# Shaping a nanobody against ribosomal protein bS20

The starting design is a 121-residue nanobody that sits against helices of small ribosomal subunit protein bS20 from Erysipelothrix sp. All structures and changes in binding described here are computational predictions, and none has been checked by experiment.

Target sequence: MAVIASRKKQVRKNVKKTHHNKHLKSSIRTNVNNFNNAVLANDTELAHQAYKEATKLLDKSVSKNVHNKNFVNRKKSALRKAYNELT

Starting nanobody: QVQLVESGGGLVQAGGSLRLSCAASGFSDSVEGLRWYRQAPGKEREWVAAINFRTSGTYYADSVKGRFTISRDNAKNTVYLQMNSLKPEDTAVYYCNVVEFDDEPGLIQYWGQGTQVTVSA

Structure prediction before any mutation:
Amino acid sequence: MAVIASRKKQVRKNVKKTHHNKHLKSSIRTNVNNFNNAVLANDTELAHQAYKEATKLLDKSVSKNVHNKNFVNRKKSALRKAYNELT
Amino acid sequence: QVQLVESGGGLVQAGGSLRLSCAASGFSDSVEGLRWYRQAPGKEREWVAAINFRTSGTYYADSVKGRFTISRDNAKNTVYLQMNSLKPEDTAVYYCNVVEFDDEPGLIQYWGQGTQVTVSA
């Protein structure tokens, strides 16, 4: 009984964590896409807004163990360089 | 390695039309889209239009909205700029430009050699 109940609790936690991780990854992808579209459209204001949001979500992904720190650092560096070259 | 070749420029009377082509090769997964810029003598280069390769979204400078249309032929790996209702102020060298968002080098830009568009009054 205790083993079965513990297994059910762990399954519910895994499903909730998986759903949260997919939402966070999707939000990062959305904001990186918004940034890239703003660069394509030469829209520095929208590029700045999307850069800030993508960076924030990337940092959050490390604290939530969705992405490792090396991946996030590389992505942030690329976004920063692209933003600096736009302005 | 990305290579870009513009064509389709020429002399046209005001009110006329031209279609520019940008033949592109060497694209990688990091290439997000293609932009058209133009530069008139003595002026700074001006952004004109862009297309996002992943979404097919299109974007236009206010000065050309409703007159210019950017499109892509994936089969020929070619991007077009259809220019209608041309005005003398559209006279410029038109360049296609590709941006690559790479994780390591950041933003890399590739430019074609340009094609001249001249619109006579």

Residues are numbered sequentially along each chain, without an antibody numbering scheme.

The nanobody's Arg35 (CDR1), Trp47 (framework), Ala50 and Asn52 (both CDR2) surround target Leu40. Arg35 and Trp47 also hydrogen-bond to the target backbone, and Asn52 to target Asn37. Nearby, binder Glu32 rests on target Asn36, and binder Tyr59 on target Ala41. From CDR3, Phe101 lies against target Phe35 and Asn36, while Leu107 reaches target Ala82 on another helix.

Each variant is compared with the parent, the best design up to that point.

## The CDR3 loop and CDR1

Asp103Glu, in CDR3, is predicted to leave binding about the same. The aspartate grazes target Arg74 and Lys75, and the glutamate grazes Phe71 and Arg74. Lengthening the acid produces no steady salt bridge, despite the positive charges nearby.

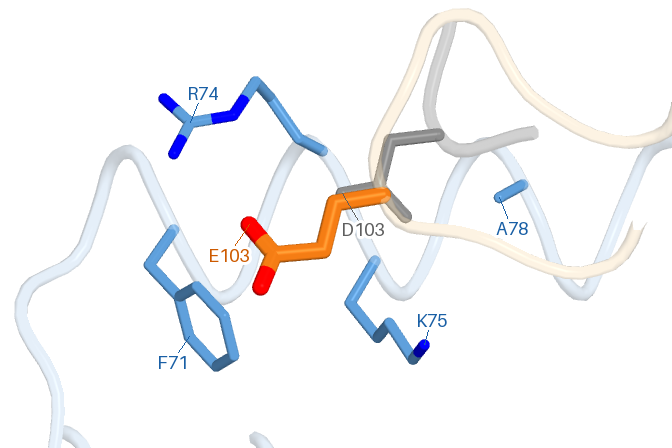
Asp103Glu beside target Phe71, Arg74 and Lys75, with the old side chain in gray, the new one in orange and target residues in blue. Throughout, dashed lines are the polar contacts of just the one model drawn; the text counts only contacts that most of the models share.

Asp103Trp also makes little difference to predicted binding. The large indole packs against target Ile28, Phe71 and Lys75, and the residue gains a backbone hydrogen bond to Lys75. These contacts look useful and do not explain the lack of improvement. Asp103 stays.

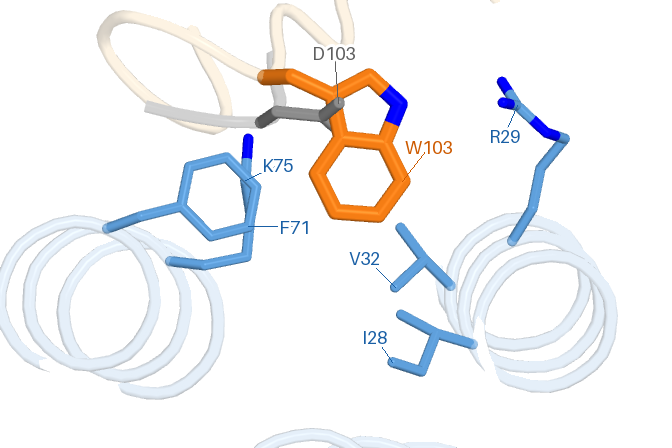
Asp103Trp near target Ile28, Phe71 and Lys75, with the old binder laid onto the new pose.

With Gly33Met, in CDR1, the nanobody is predicted to bind more weakly. The glycine lightly touches target Leu40, whereas the variant has no reliable docked position. There may be no room for a side chain here, or the loop may need a backbone shape that glycine adopts most easily.

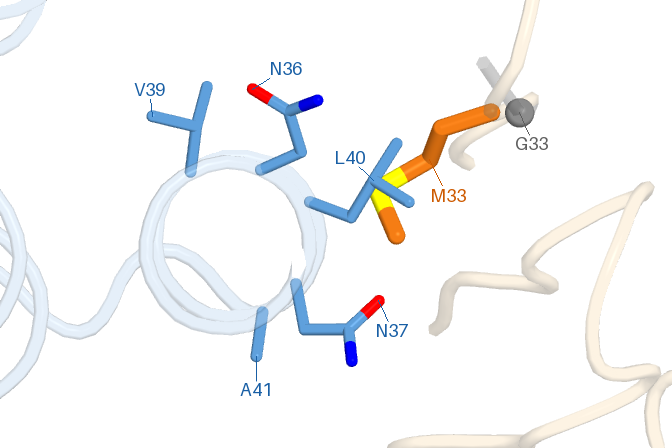
Gly33Met near target Asn36, Val39 and Leu40, with the variant laid onto the parent's pose.

Leu107Arg, in CDR3, is predicted to bind much like the parent. The leucine's packing on target Ala82 gives way to a glancing contact with Glu85. The opposite charges may offset the lost packing, but they form no lasting salt bridge.

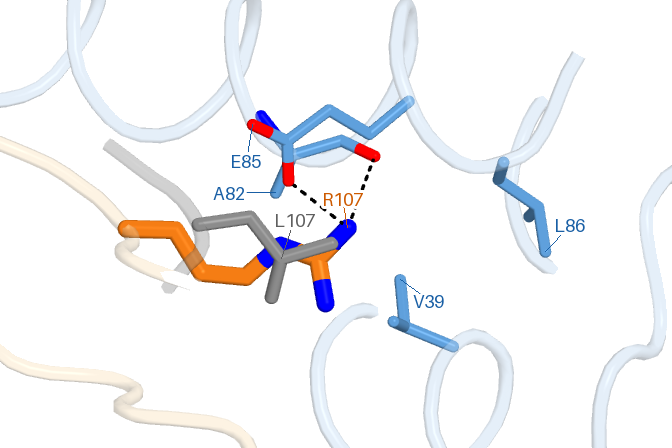
Leu107Arg beside target Ala82 and Glu85.

Predicted binding holds level with Glu104Phe. This CDR3 glutamate has no consistent contact with the target, and the phenylalanine settles against target Arg74. Aromatic rings often pair well with arginine, but this contact may be too exposed to add much.

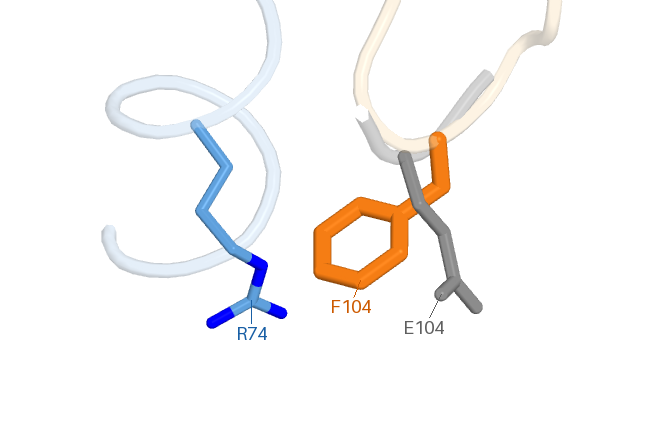
Glu104Phe and target Arg74, with the old binder laid onto the new pose.

The Gly33Phe variant is predicted to bind more weakly. The light contact with target Leu40 again gives way to an uncertain pose. A rigid ring fares like the flexible methionine, consistent with a position that needs to stay small.

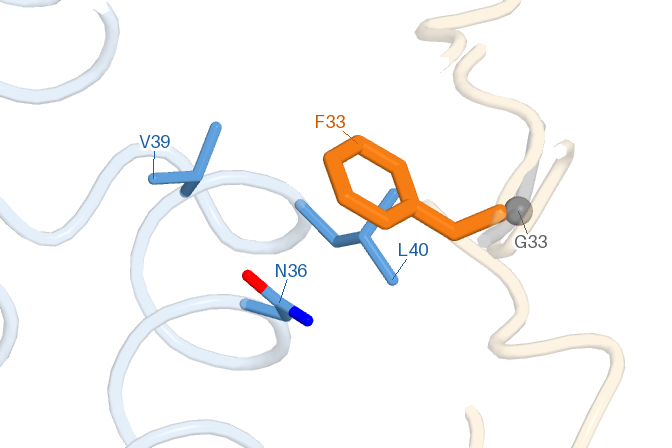
Gly33Phe near target Asn36, Val39 and Leu40, with the variant laid onto the parent's pose.

Gly106Asp has no clear effect on predicted binding. The CDR3 glycine brushes target Ala78, and the aspartate finds no regular partner. Unlike binder Gly33, this glycine appears replaceable.

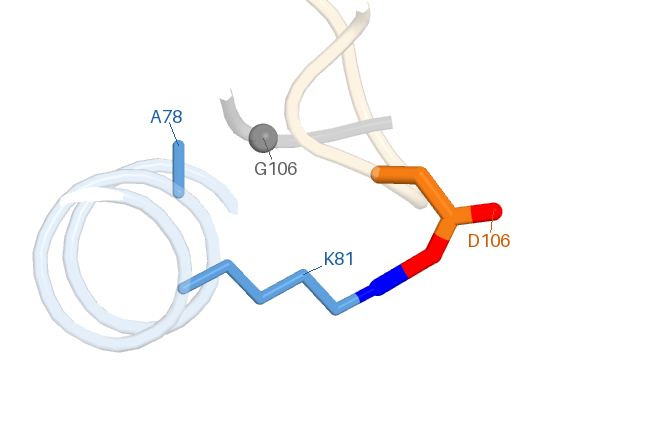
Gly106Asp beside target Ala78 and Lys81.

Together, Leu34Met/Phe101Tyr give a variant predicted to bind more weakly. In the parent, Leu34 of CDR1 just reaches target Leu40, and Phe101 covers target Phe35 and Asn36. The variant cannot be placed with confidence, and the pair alone does not reveal whether the reshaped CDR1 side chain or the added hydroxyl is responsible.

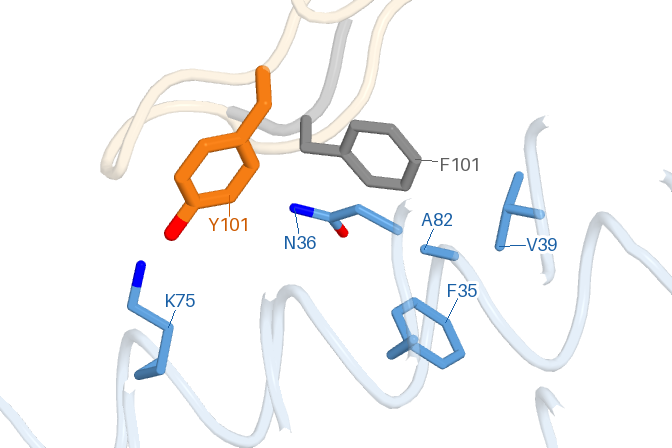
Phe101Tyr near target Phe35, Asn36 and Val39, with the variant laid onto the parent's pose.

Gly33Asn/Phe101Leu is likewise predicted to bind more weakly, with no dependable pose. It adds a side chain beside target Leu40 and removes the ring from target Phe35 and Asn36. The earlier substitutions at binder position 33 make the asparagine a suspect, although the leucine may contribute.

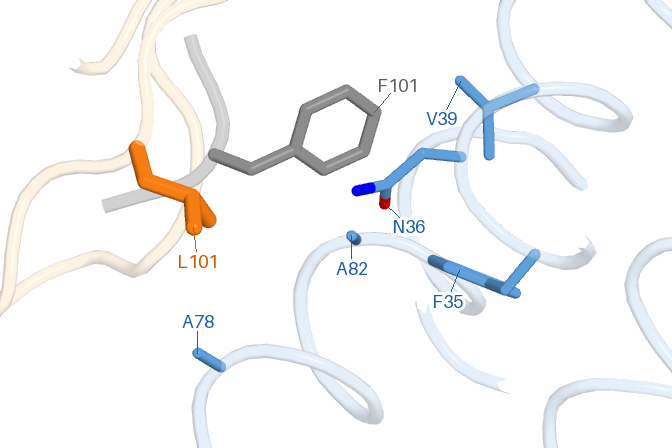
Phe101Leu near target Phe35, Asn36 and Val39, with the variant laid onto the parent's pose.

Arg35Val, in CDR1, is predicted to bind about as tightly as the parent. The arginine packs on target Leu40 and hydrogen-bonds to the backbone of Val39, while the short valine only skims Leu40. The arginine's contacts thus seem dispensable in this setting, though removing them gains nothing.

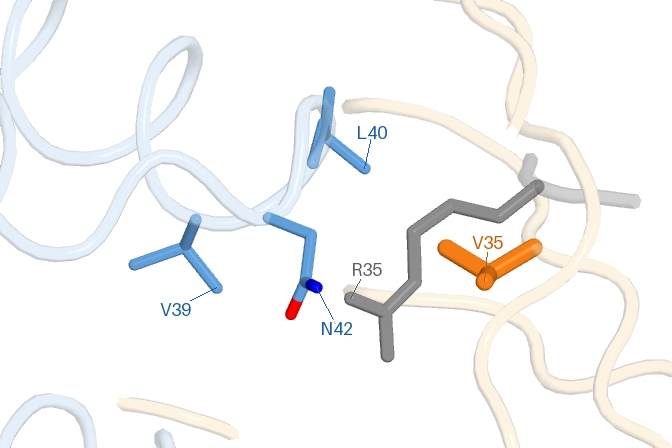
Arg35Val beside target Val39, Leu40 and Asn42.

Leu107Tyr is predicted to bind more tightly. Where leucine packs only on target Ala82, tyrosine lies across Ala78, Lys81 and Ala82 and hydrogen-bonds to Glu85. Alanines leave a low, nonpolar patch on a helix, which plausibly suits a flat ring with a polar tip better than it suits leucine or arginine. This variant becomes the parent.

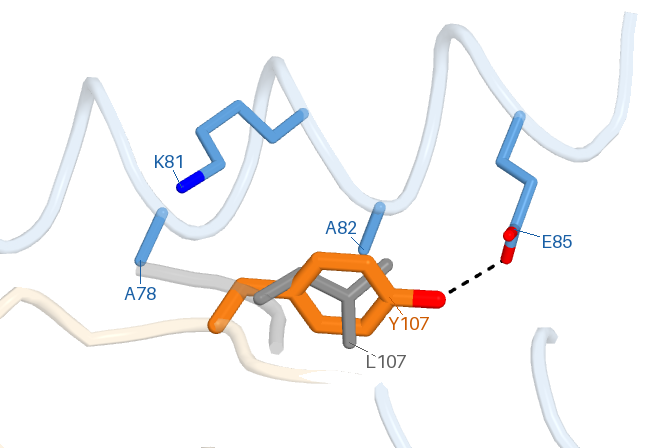
Leu107Tyr against target Ala78, Lys81, Ala82 and Glu85, with the old binder laid onto the new pose.

On this parent, Asp102Glu leaves predicted binding essentially unchanged. The CDR3 aspartate makes only slight contact with target Lys75, and the longer glutamate loses even that. Extra reach does not secure a charge pair, and Asp102 is kept.

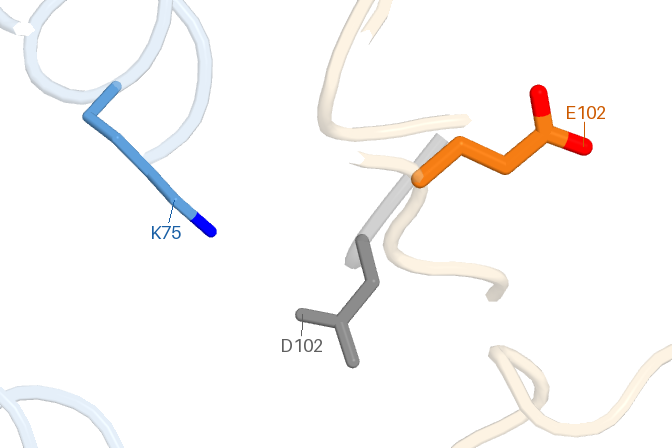
Asp102Glu beside target Lys75.

## CDR2 and the end of the target helix

The double substitution Tyr59Arg/Gly106Asp is predicted to bind far more weakly. The parent's Tyr59 rests on target Ala41 and its Gly106 brushes target Ala78, but the variant has no trustworthy pose. Gly106Asp alone was neutral on the earlier parent, which suggests, without proving it, that the damage comes from replacing a ring with a flexible charge over a nonpolar surface.

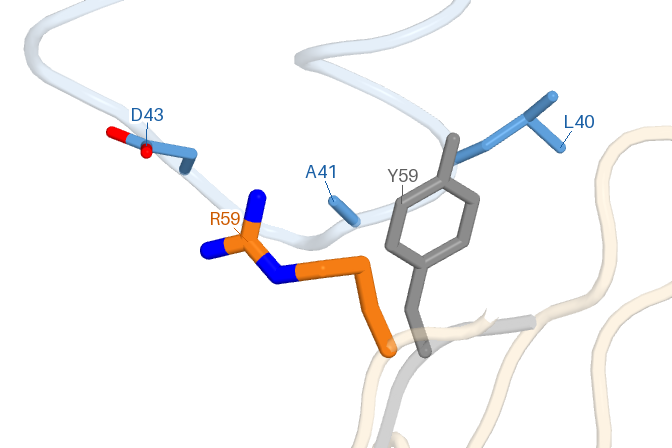
Tyr59Arg near target Leu40, Ala41 and Asp43.

Tyr59Trp is predicted to bind more tightly. The tyrosine packs on target Ala41 alone, while the broader indole covers Asn37, Leu40 and Ala41. The hydrogen bonds from binder Arg35 and Trp47 to the backbone of target Val39 and Leu40, present at the start but missing in the parent, also return. The larger ring probably seats this end of the helix more firmly. Trp59 joins Tyr107 in the new parent.

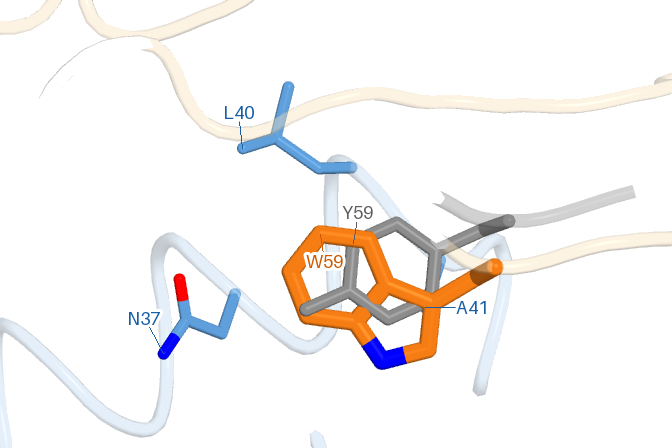
Tyr59Trp against target Asn37, Leu40 and Ala41.

Ala50Ser, also in CDR2, yields a nanobody predicted to bind more weakly. Serine keeps the alanine's packing on target Leu40 and adds a hydrogen bond to its backbone, but the bond from binder Arg35 to target Val39 disappears. A hydroxyl must shed water to enter this snug site, and the new bond may not repay that cost. Ala50 stays.

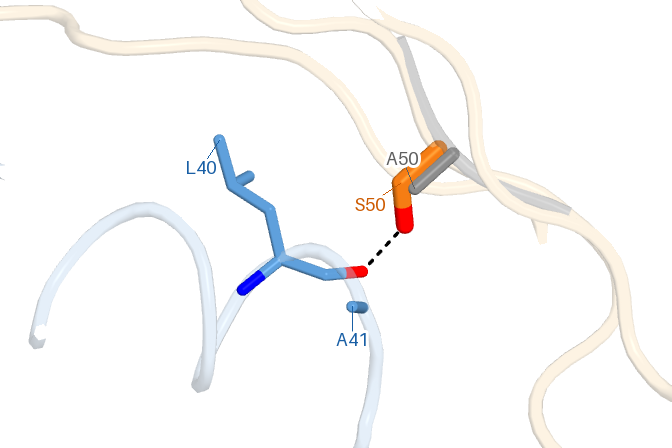
Ala50Ser beside target Leu40 and Ala41.

## CDR3 and the basic face of the target

Glu104Val is predicted to bind about as well as the parent. In this parent the glutamate packs against target Arg74 and forms a salt bridge with it, whereas valine hardly reaches it. The bridge seems to be worth little, as is common for charge pairs exposed to water.

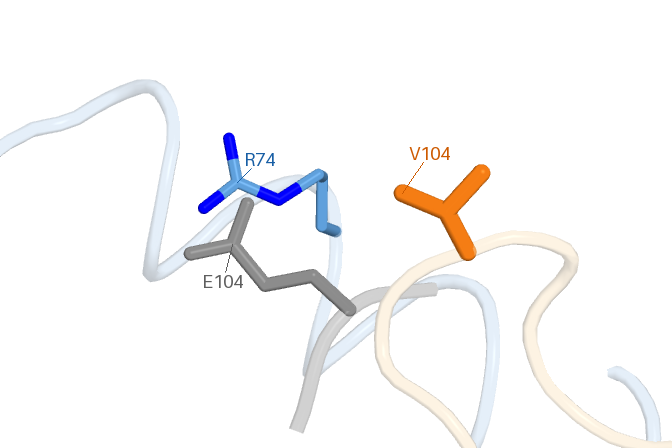
Glu104Val and target Arg74, with the old binder laid onto the new pose.

Pro105His brings no appreciable change in predicted binding. Neither residue holds a contact with the target. The salt bridge between binder Glu104 and target Arg74 is lost, again without apparent cost.

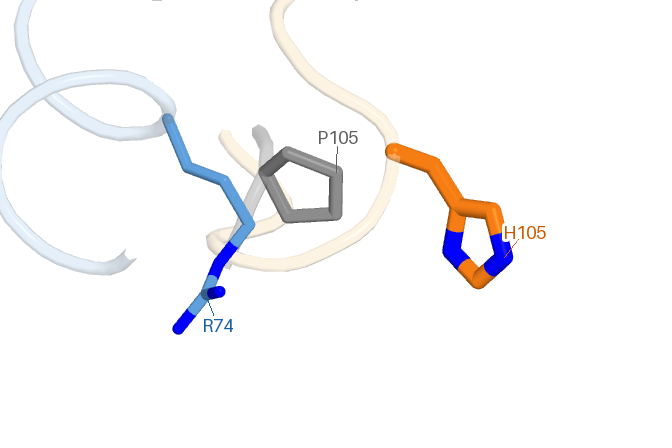
Pro105His near target Arg74.

With Asp103Gly/Pro105Ala, the nanobody is predicted to bind more tightly. The aspartate's faint contacts with target Phe71 and Lys75 vanish, and neither new residue steadily touches the target. The gains lie elsewhere: binder Phe101 now packs on target Leu40, and binder Asp102 packs and forms a salt bridge with target Lys75, while the Glu104 bridge to target Arg74 is lost.

Adding a glycine and removing a proline both free the backbone, which may let CDR3 settle into a better fit. Neither substitution is tested alone, so the credit belongs to the pair, and both pass into the parent.

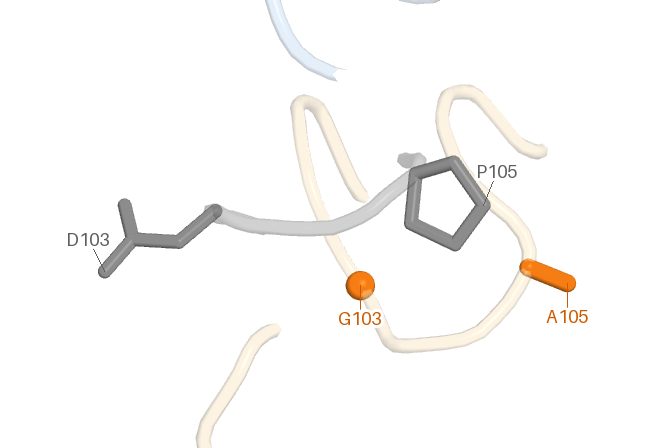
Asp103Gly/Pro105Ala with the old binder laid onto the new pose and no target residue close enough to be drawn.

Phe101Tyr on its own is predicted to bind far more weakly. The phenylalanine packs against target Asn36, Val39 and Leu40, but the tyrosine lies on Ala78 instead. Binder Tyr107 moves from target Ala78 to Phe35, and binder Asp102 loses target Lys75. New contacts from binder Val99 to target Leu40 and from the Glu104 backbone to target Lys81 do not compensate.

The largely nonpolar site probably cannot accommodate the hydroxyl, forcing the interface to rearrange. This also fits the earlier result with Leu34Met/Phe101Tyr. Phe101 is retained.

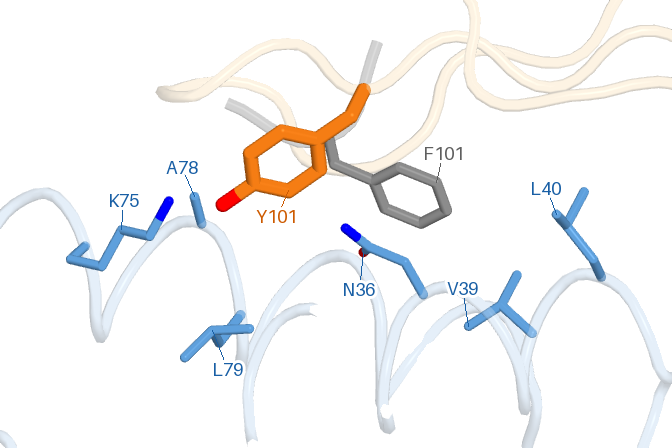
Phe101Tyr among target Asn36, Val39, Leu40 and Ala78.

## What the target asks of a binder

The best design carries Tyr59Trp/Asp103Gly/Pro105Ala/Leu107Tyr. It is predicted to bind far more tightly than the starting nanobody, and its interface is modelled with confidence.

Final nanobody: QVQLVESGGGLVQAGGSLRLSCAASGFSDSVEGLRWYRQAPGKEREWVAAINFRTSGTWYADSVKGRFTISRDNAKNTVYLQMNSLKPEDTAVYYCNVVEFDGEAGYIQYWGQGTQVTVSA

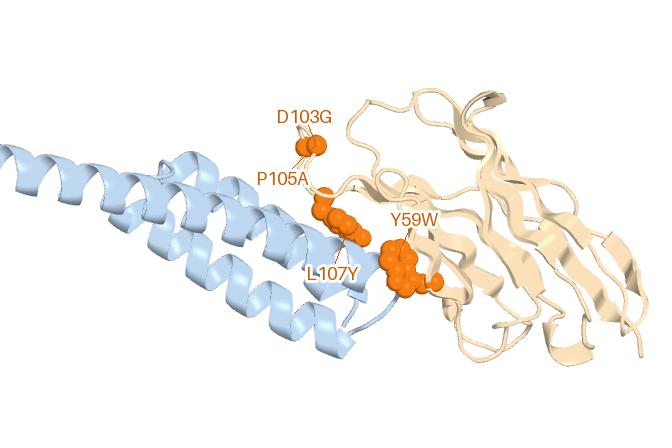
The final complex, with the target in pale blue, the binder in pale orange and the side chains that differ from the start as orange spheres.

The predictions favor a close, mostly nonpolar fit around target Leu40. On the binder, this means a broad tryptophan at 59, a small alanine at 50, glycine at 33 and phenylalanine at 101. Hydrogen bonds from binder Glu32, Arg35, Trp47 and Asn52 to target Asn36, Val39, Leu40 and Asn37, respectively, surround this core.

On the other helix, they favor tyrosine at binder position 107, covering target Ala78, Lys81 and Ala82 and bonding to Glu85, which also engages binder Arg35 and Gln109. Glycine at 103 together with alanine at 105 appears to suit CDR3, in a shape that pairs binder Asp102 with target Lys75.

The predictions argue against bulk at binder position 33, a hydroxyl at 50 or 101, and probably arginine at 59. Extra contacts toward target Phe71 and Arg74 bring no predicted gain, so the most promising surfaces to fit are those around target Leu40 and Ala82.